# Editing an antibody Fv against the toxin CcdB

The target was the toxin CcdB from an unclassified Endozoicomonas. The site centred on a lysine- and arginine-rich helical stretch and the partly hydrophobic loops beside it. All structures and binding effects described here were computed; none was measured.

Target sequence: MSQFDVCLNTADNADKYPYIVVLQSSLIQFDDQSVVAPLSRSNRYKKALQVCPQTVVDDEEWMLVIPQLAAIPNHFIGKKVASMQEQRSNIISAIDRLFTGIG

Starting Fv: VH: QVQLVESGGGVVRPGRSLRLSCAASGFTLSDFLGNWVRQAPGKGLEWVAYILPDKSKPYYRDSVKGRFTISRDDSKNTLYLQMNSLRTEDTAVYYCAREYFYFDEEIDLILFIDVWGLGTTVTVSS VL: DIVMTQSPLSLSVTPGEPASISCRSSQSDVDSDDDDFIDWYLQKPGHSPQLLIYLASNRFSGVPDRFSGSGSGTEYTLKISRVEAEDVGVYYCMQDDGDTDTFGQGTKLEIK

Modelled complex:
Amino acid sequence: MSQFDVCLNTADNADKYPYIVVLQSSLIQFDDQSVVAPLSRSNRYKKALQVCPQTVVDDEEWMLVIPQLAAIPNHFIGKKVASMQEQRSNIISAIDRLFTGIG
Amino acid sequence: QVQLVESGGGVVRPGRSLRLSCAASGFTLSDFLGNWVRQAPGKGLEWVAYILPDKSKPYYRDSVKGRFTISRDDSKNTLYLQMNSLRTEDTAVYYCAREYFYFDEEIDLILFIDVWGLGTTVTVSS
Amino acid sequence: DIVMTQSPLSLSVTPGEPASISCRSSQSDVDSDDDDFIDWYLQKPGHSPQLLIYLASNRFSGVPDRFSGSGSGTEYTLKISRVEAEDVGVYYCMQDDGDTDTFGQGTKLEIK
Repeated sequence: MSQFDVCLNTADNADKYPYIVVLQSSLIQFDDQSVVAPLSRSNRYKKALQVCPQTVVDDEEWMLVIPQLAAIPNHFIGKKVASMQEQRSNIISAIDRLFTGIG
Repeated sequence: QVQLVESGGGVVRPGRSLRLSCAASGFTLSDFLGNWVRQAPGKGLEWVAYILPDKSKPYYRDSVKGRFTISRDDSKNTLYLQMNSLRTEDTAVYYCAREYFYFDEEIDLILFIDVWGLGTTVTVSS
Repeated sequence: DIVMTQSPLSLSVTPGEPASISCRSSQSDVDSDDDDFIDWYLQKPGHSPQLLIYLASNRFSGVPDRFSGSGSGTEYTLKISRVEAEDVGVYYCMQDDGDTDTFGQGTKLEIK
């Protein structure tokens, strides 16, 4: 798995969050966990766009909910289905705003 | 102290244009959603438009799409509503309002409008 | 478009008595799996609106605990356990569906 991979979520909350996005750099690998954030189809996150970047998966619009980032066991990170690499600058800006208020 | 002050209202004939201004003080307007909400004489509140922080993406009620434009000037800390092709049903007091978003401990989005201006009156009549 | 219907449209209450205002959304399933973005506002005579309740049931800072909100789905209620003279005004519910905001038509509360 690589940074910004869109993967299937195999954890118990997969009904609410069917996809997760890997945020952790592939250059930083330790333990059996990785930092991810979920995708949501909820329209409410459109008002929080500066911390919830948009993407398209299977022709549907999704919001990456950066404020819900967490470290999860690697075995909950399923098959890669897409990539948000083209959204890298938006994702980095969202992370910066979450932690510093500056993005 | 946090404040919003609207200006630019007036009396105009149908088909004319007006530009409303909302000067923000005590906070950086571009960090929040900016809203315009109107209230016709003797009527209730009606949302008109909002603009997102930073990215300046606008959203409008259907009845004003294509006629009204919400915008922001960060150097002046000011929100605007450009109103074109005005109609008599646009007659109202127009409020500027700040909308705050917050993520709580359960990682849930909370949104509310916490600061309102005093309003500026727009009258559209023949 | 979503229509928010408030009931009653006018309410006359003796000081110290309870009041209840309902708000019904015309839309049954918009973001129904997430928390409802229903807010309650009070507009006192001659003043701008002020926030009372957000996300259906949360009191905004400084709002007295006699105000409470409840509900889910399409039906929401604002309750005032003991009405005071300062509670006079027009109460509005608002639903935020992520694209647009929709206010109810308002409920005027008066003191008998």

Numbering runs sequentially along each chain. Binder residues are labelled heavy or light, and all others belong to the target.

At the start, target Lys47 lay against heavy Leu33, Tyr50, Leu52 and Leu111, its charge met by heavy Glu99 and light Asp96 and Asp101. Nearby, heavy Phe103 covered target Tyr45, Ala48, Val51 and Pro67. This design was the first incumbent, the best so far, on which edits were made.

## Trial 1: heavy Pro58Lys + light Asp33Glu

With heavy Pro58Lys + light Asp33Glu, predicted binding came out about equal to the incumbent's. Heavy position 58 made no lasting contact either way, and the longer light Glu33 only grazed Ser42. Arg44 gained a backbone hydrogen bond from heavy Leu109 but lost its salt bridge to light Asp34, perhaps an even trade. Neither edit was kept.

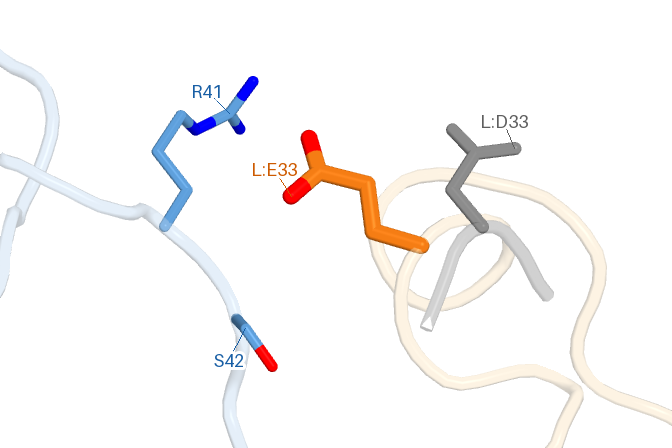
Light Asp33Glu beside Arg41 and Ser42, with the old side chain gray, the new one orange and target residues blue. These views use one predicted model apiece and draw its polar contacts as dashes; only those that persist from model to model count as bonds in the text.

## Trial 2: heavy Asp104Ser + light Ser32Pro + light Asp101Tyr

Once these edits were made, the Fv was predicted to grip more loosely than the incumbent, which stayed. Only light position 101, in CDR-L3, touched the target. Tyrosine there hydrogen-bonded to Lys47 but could not replace the aspartate's charge, and heavy Glu99 lost its salt bridge too. Poorer charge pairing around Lys47 was the likely cost.

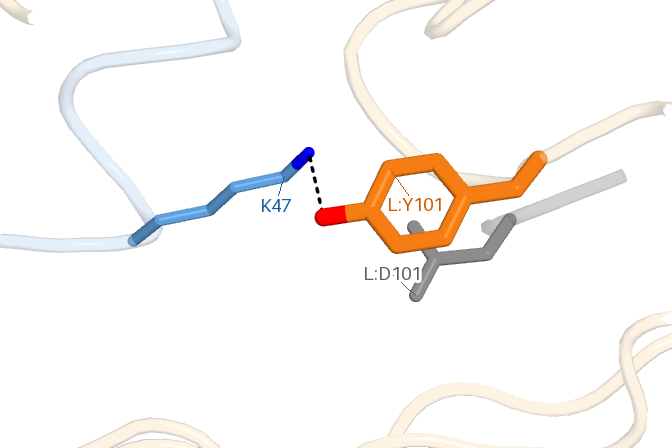
Light Asp101Tyr beside target Lys47.

## Trial 3: heavy Ile107Leu + light Phe37Leu

Honestly, this mutant looked like a wash in the prediction, and it was set aside. Heavy Leu107 in CDR-H3 newly met Gln68, adding a backbone hydrogen bond. Light Leu37 still lay against Arg44, but light Asp34 let go of that arginine, possibly cancelling the gain.

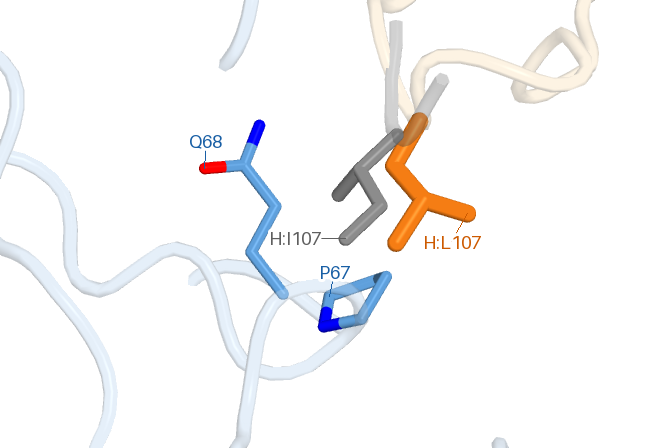
Heavy Ile107Leu with target Pro67 and Gln68.

## Trial 4: light Asp34Thr + light Asp35Ser

These CDR-L1 edits made computed binding no different and were not kept. Light Asp34 had held Ser42 and Arg44, whereas the neutral threonine merely brushed Asn43; light position 35 stayed clear. Either those bonds mattered little, or a new contact between heavy Asp31 and target Ile102 compensated.

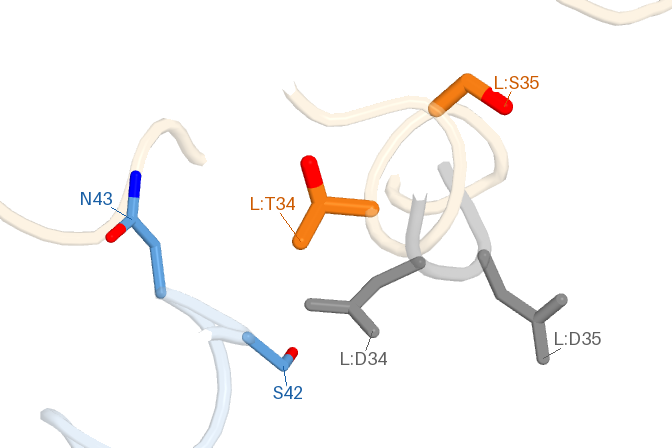
Light Asp34Thr + Asp35Ser near target Ser42 and Asn43, with the old binder laid onto the new pose.

## Trial 5: heavy Phe103Arg + light Asp96Gln

Against the incumbent, this variant was probably the weaker binder, as modelled, and was dropped. It could not be placed reliably, so its contacts were unknown. Plausibly, arginine suited the hydrophobic patch around Val51 poorly, while glutamine withdrew a negative charge from Lys47.

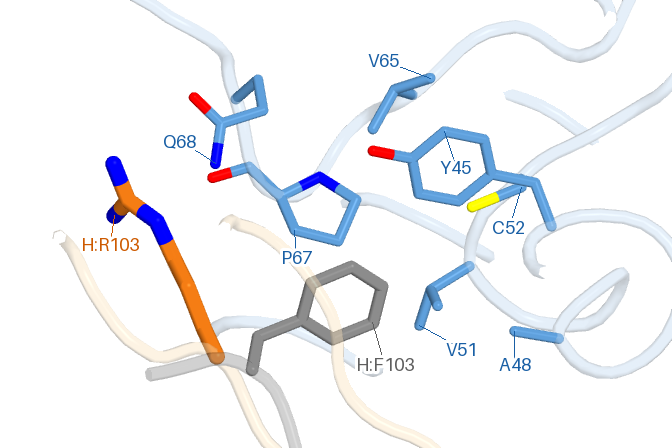
Heavy Phe103Arg with target residues including Tyr45, Val51 and Pro67.

## Trial 6: heavy Leu52Tyr + light Asp97Ser

In this variant, the predicted interaction was weakened, and the incumbent stood. Heavy Leu52 in CDR-H2 had rested on Lys47 and Leu49, while light Asp97 only skimmed Asn43. Tyrosine may have been too bulky, but the new pose was too uncertain to tell.

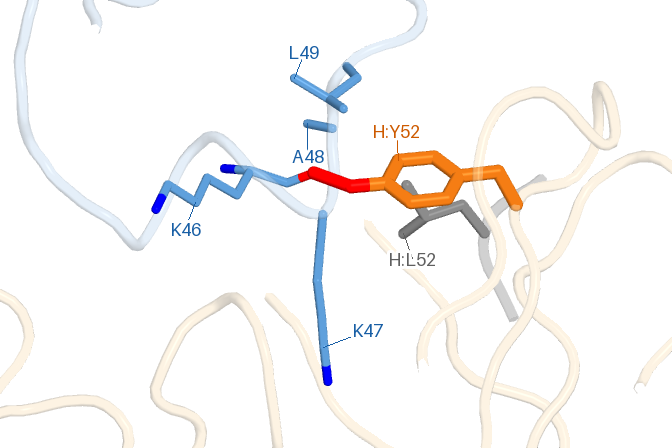
Heavy Leu52Tyr beside target Lys46 through Leu49.

## Trial 7: heavy Leu33Glu + heavy Phe103Val + light Asp96Gln

With these edits, predicted binding came out far weaker than the incumbent's, and all were discarded. No dependable pose emerged. Judging from the old contacts, Lys47 lost both a hydrophobic neighbour in CDR-H1 and a charge partner, and valine was probably too small to cover the phenylalanine's patch.

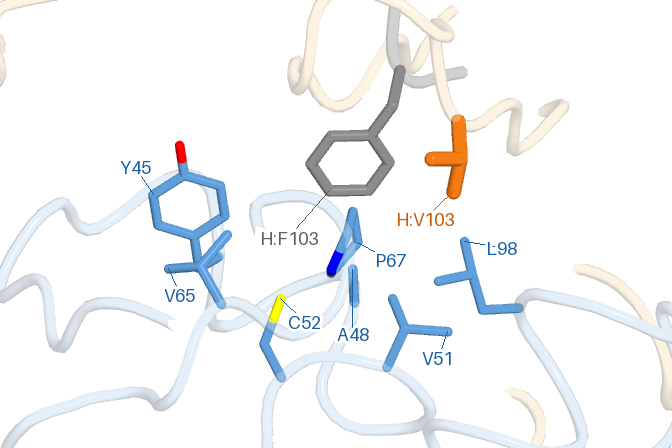
Heavy Phe103Val with target residues including Tyr45, Ala48, Val51 and Pro67.

## Trial 8: heavy Asp54Gln + heavy Phe103Met + heavy Leu109Trp

Once these edits were in, the Fv was expected to hold more loosely than the incumbent, which remained. Heavy Asp54 had paired with Arg97, and heavy Phe103 and Leu109 had shared the surface around Tyr45 and Ala48. Lost charge or altered hydrophobic shape could have been responsible, though the new contacts were unresolved.

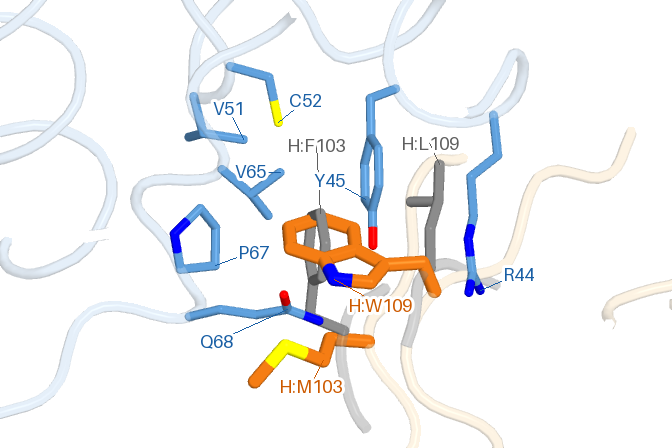
Heavy Leu109Trp + Phe103Met with target residues including Arg44, Tyr45 and Pro67.

## Trial 9: heavy Tyr50Lys + heavy Ile107Thr

Frankly, this mutant looked like a large step backward in predicted binding and was rejected. Heavy Tyr50 had flanked Lys47, while heavy Ile107 had no lasting contact. Putting one lysine beside another seemed the likelier problem, although no trustworthy pose was available to confirm it.

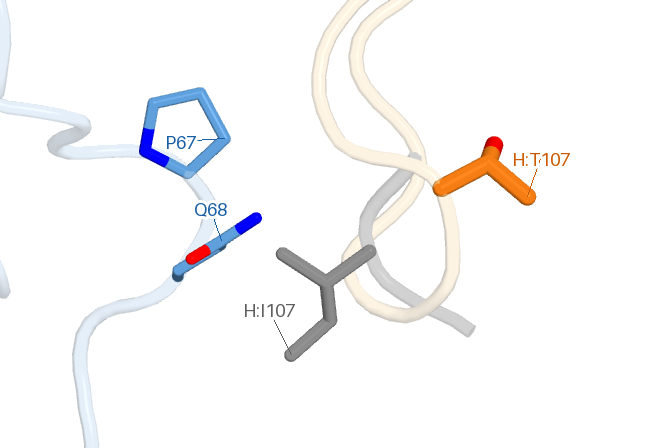
Heavy Ile107Thr near target Pro67 and Gln68, with the variant laid onto the earlier design's pose.

## Trial 10: light Asp34Leu + light Asp97Asn

This pair left predicted binding essentially unchanged and was not kept. Light Leu34 gave up the bonds to Ser42 and Arg44, and light Asn97 brushed Asn43 as the aspartate had. As in trial 4, light Asp34 appeared dispensable.

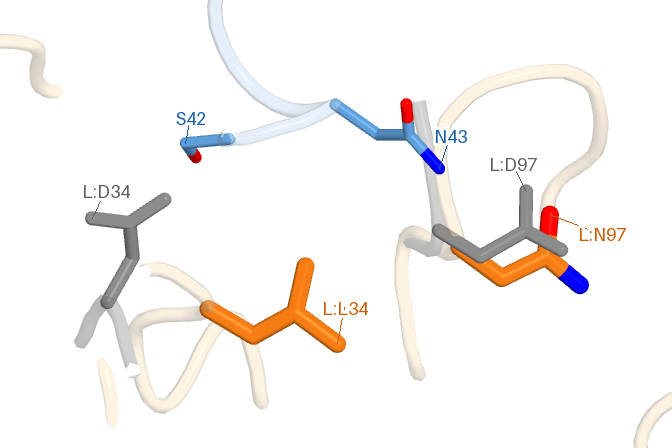
Light Asp34Leu + Asp97Asn near target Ser42 and Asn43, with the old binder laid onto the new pose.

## Trial 11: heavy Phe101Gln + heavy Leu111Ala

Next to the incumbent, this CDR-H3 variant was probably the weaker binder, as computed, and was dropped. Heavy Phe101 had leaned on Ala48 and Gln50, which glutamine only grazed, and alanine fell short of Lys47. Light Asp34 also released Arg44. Lost hydrophobic packing was a reasonable explanation, though neither edit was isolated.

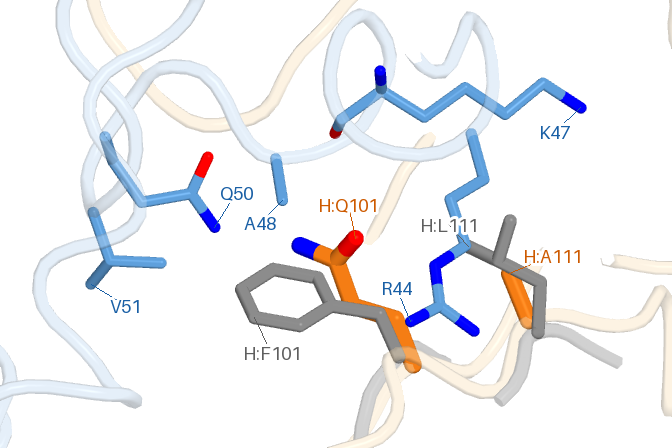
Heavy Phe101Gln + Leu111Ala with target residues including Lys47, Ala48 and Gln50.

## Trial 12: heavy Leu52Asn + light Ser32Pro + light Asp33Glu

In this variant, the modelled interaction was strengthened, and it became the incumbent. Heavy Asn52 exchanged the leucine's packing against Lys47 and Leu49 for a hydrogen bond to the Lys46 backbone, a natural role for a short amide. Light Glu33 reached Lys16, while light Pro32 stayed off the target.

Elsewhere, heavy Tyr59 met Lys46, and heavy Leu111 and the light Asp96 backbone engaged Arg44. Both light edits had appeared separately in variants that brought no gain, which suggested the asparagine, but they might also have reshaped CDR-L1 together.

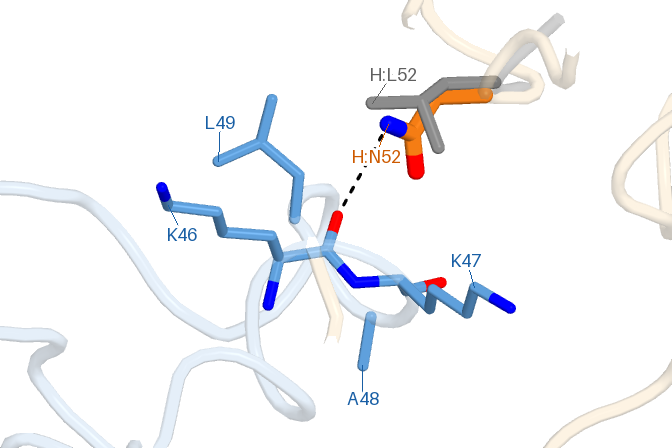
Heavy Leu52Asn beside target Lys46 through Leu49.

## Trial 13: heavy Ile107Leu + light Asp29Thr

With this pair, predicted binding came out stronger than the incumbent's, and both edits were carried forward. Heavy Leu107 again gained packing and a backbone hydrogen bond at Gln68. Light Thr29 surrendered the aspartate's salt bridge to Arg44, but light Val30 and Asp31 settled against target Arg41 and Ser42, and heavy Leu109 against Ala48.

These gains apparently also outweighed hydrogen bonds lost at Tyr45 and Arg44. Given trial 3, any benefit of the leucine seemed to depend on its company.

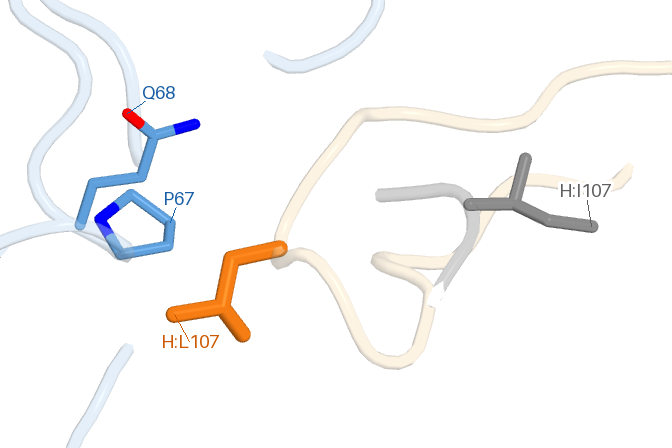
Heavy Ile107Leu near target Pro67 and Gln68, with the old binder laid onto the new pose.

## Trial 14: heavy Lys57Val + heavy Phe101Gly

Once these edits were made, the Fv was predicted to grip more tightly than the incumbent, and replaced it. Heavy Val57 kept the lysine's contact with Leu49 while removing a positive charge near a basic surface, which may have helped. Heavy positions 101 and 109 both lost Ala48, and light Asp96 eased off Lys47 but kept its salt bridge; light Asp99 gained packing against Asn43. The ring of heavy Phe101 thus seemed expendable here, shifting suspicion in trial 11 toward heavy Leu111Ala.

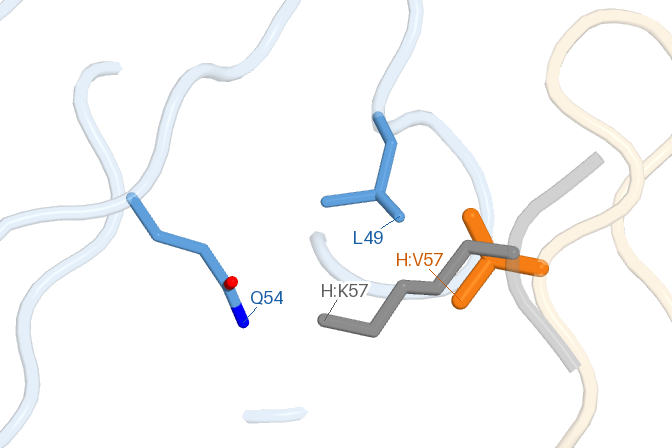
Heavy Lys57Val with target Leu49 and Gln54.

## Trial 15: heavy Glu106Ala + light Gly98Tyr

This mutant looked like a step backward in the prediction and was discarded. Heavy Ala106 lost a glancing contact with Gln68. Light Gly98 had skimmed Asn43, Arg44 and Lys47, but tyrosine brushed only Asn43. Neighbouring light Asp99 lost its hydrogen bond and packing there, suggesting that the added bulk disturbed CDR-L3.

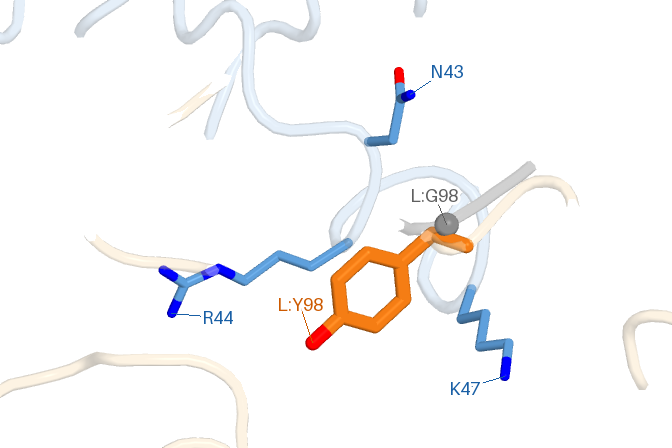
Light Gly98Tyr with target Asn43, Arg44 and Lys47.

## Trial 16: heavy Glu99Leu + light Phe37Ile

These edits made computed binding far weaker and were rejected. Heavy Leu99 still touched Lys47 but offered no salt bridge, while light Ile37 retained contact with Arg44. Lys16 also lost its bridges to heavy Asp108 and light Glu33. Most likely, hydrophobic contact could not substitute for charge pairing.

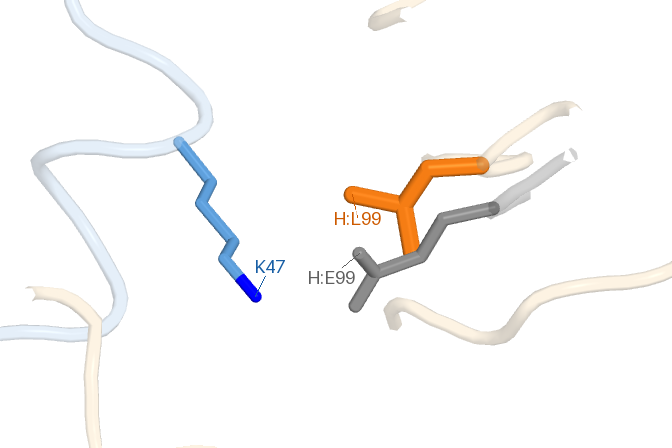
Heavy Glu99Leu beside target Lys47.

## Trial 17: heavy Asn52Glu + heavy Val57Phe

Compared with the incumbent, this variant was probably the weaker binder, as modelled, and was not kept. Heavy Glu52 hydrogen-bonded to the backbone of Ala48 and Leu49 instead of Lys46, and heavy Phe57 stayed on Leu49. Heavy Tyr59 also lost Lys46, so the new bonds perhaps failed to repay a looser hold on that residue.

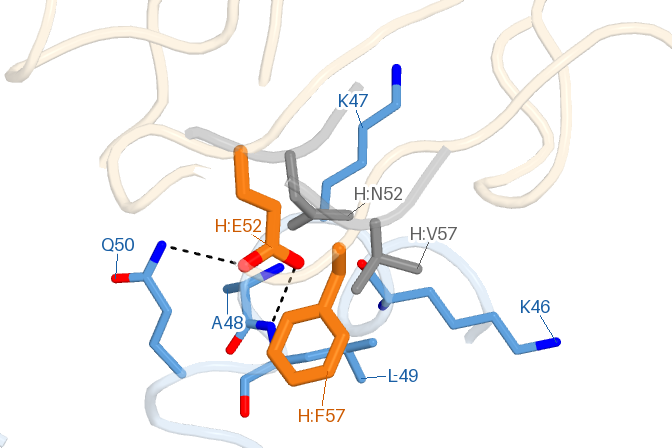
Heavy Asn52Glu + Val57Phe beside target Lys46 through Gln50.

## The final design

The best design came from trial 14 and carried heavy Leu52Asn + Lys57Val + Phe101Gly + Ile107Leu and light Asp29Thr + Ser32Pro + Asp33Glu. It was predicted to bind far better than the start, with moderate confidence in its interface.

Final Fv: VH: QVQLVESGGGVVRPGRSLRLSCAASGFTLSDFLGNWVRQAPGKGLEWVAYINPDKSVPYYRDSVKGRFTISRDDSKNTLYLQMNSLRTEDTAVYYCAREYGYFDEELDLILFIDVWGLGTTVTVSS VL: DIVMTQSPLSLSVTPGEPASISCRSSQSTVDPEDDDFIDWYLQKPGHSPQLLIYLASNRFSGVPDRFSGSGSGTEYTLKISRVEAEDVGVYYCMQDDGDTDTFGQGTKLEIK

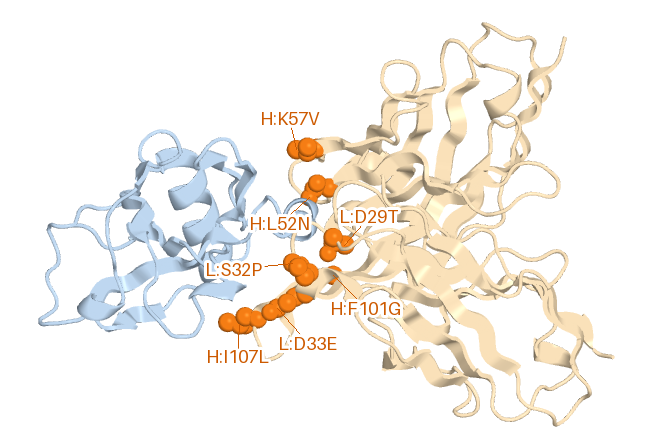
The whole final complex, with the target pale blue, the binder pale orange and side chains that differ from the start as orange spheres.

## What this target wants from a binder

The predictions favored enclosing target Lys47, with carboxylates at heavy 99 and light 96 and 101 for its charge, and hydrophobic or aromatic side chains at heavy 33, 50 and 111 around it. They also favored phenylalanine at heavy 103 and leucine at heavy 109 over the Tyr45 patch.

Around that core, the preferred combination had a short amide at heavy 52 for the Lys46 backbone, valine at heavy 57 for Leu49, leucine at heavy 107 for Gln68, and acids facing Lys16, Lys46 and Arg97. Light Asp34 and heavy Phe101 appeared replaceable.

The predictions disfavored removing acids or adding positive charge around Lys47, replacing heavy Phe103, and adding bulk at heavy 52 or light 98. Because every trial combined edits, each single-position preference remains an inference.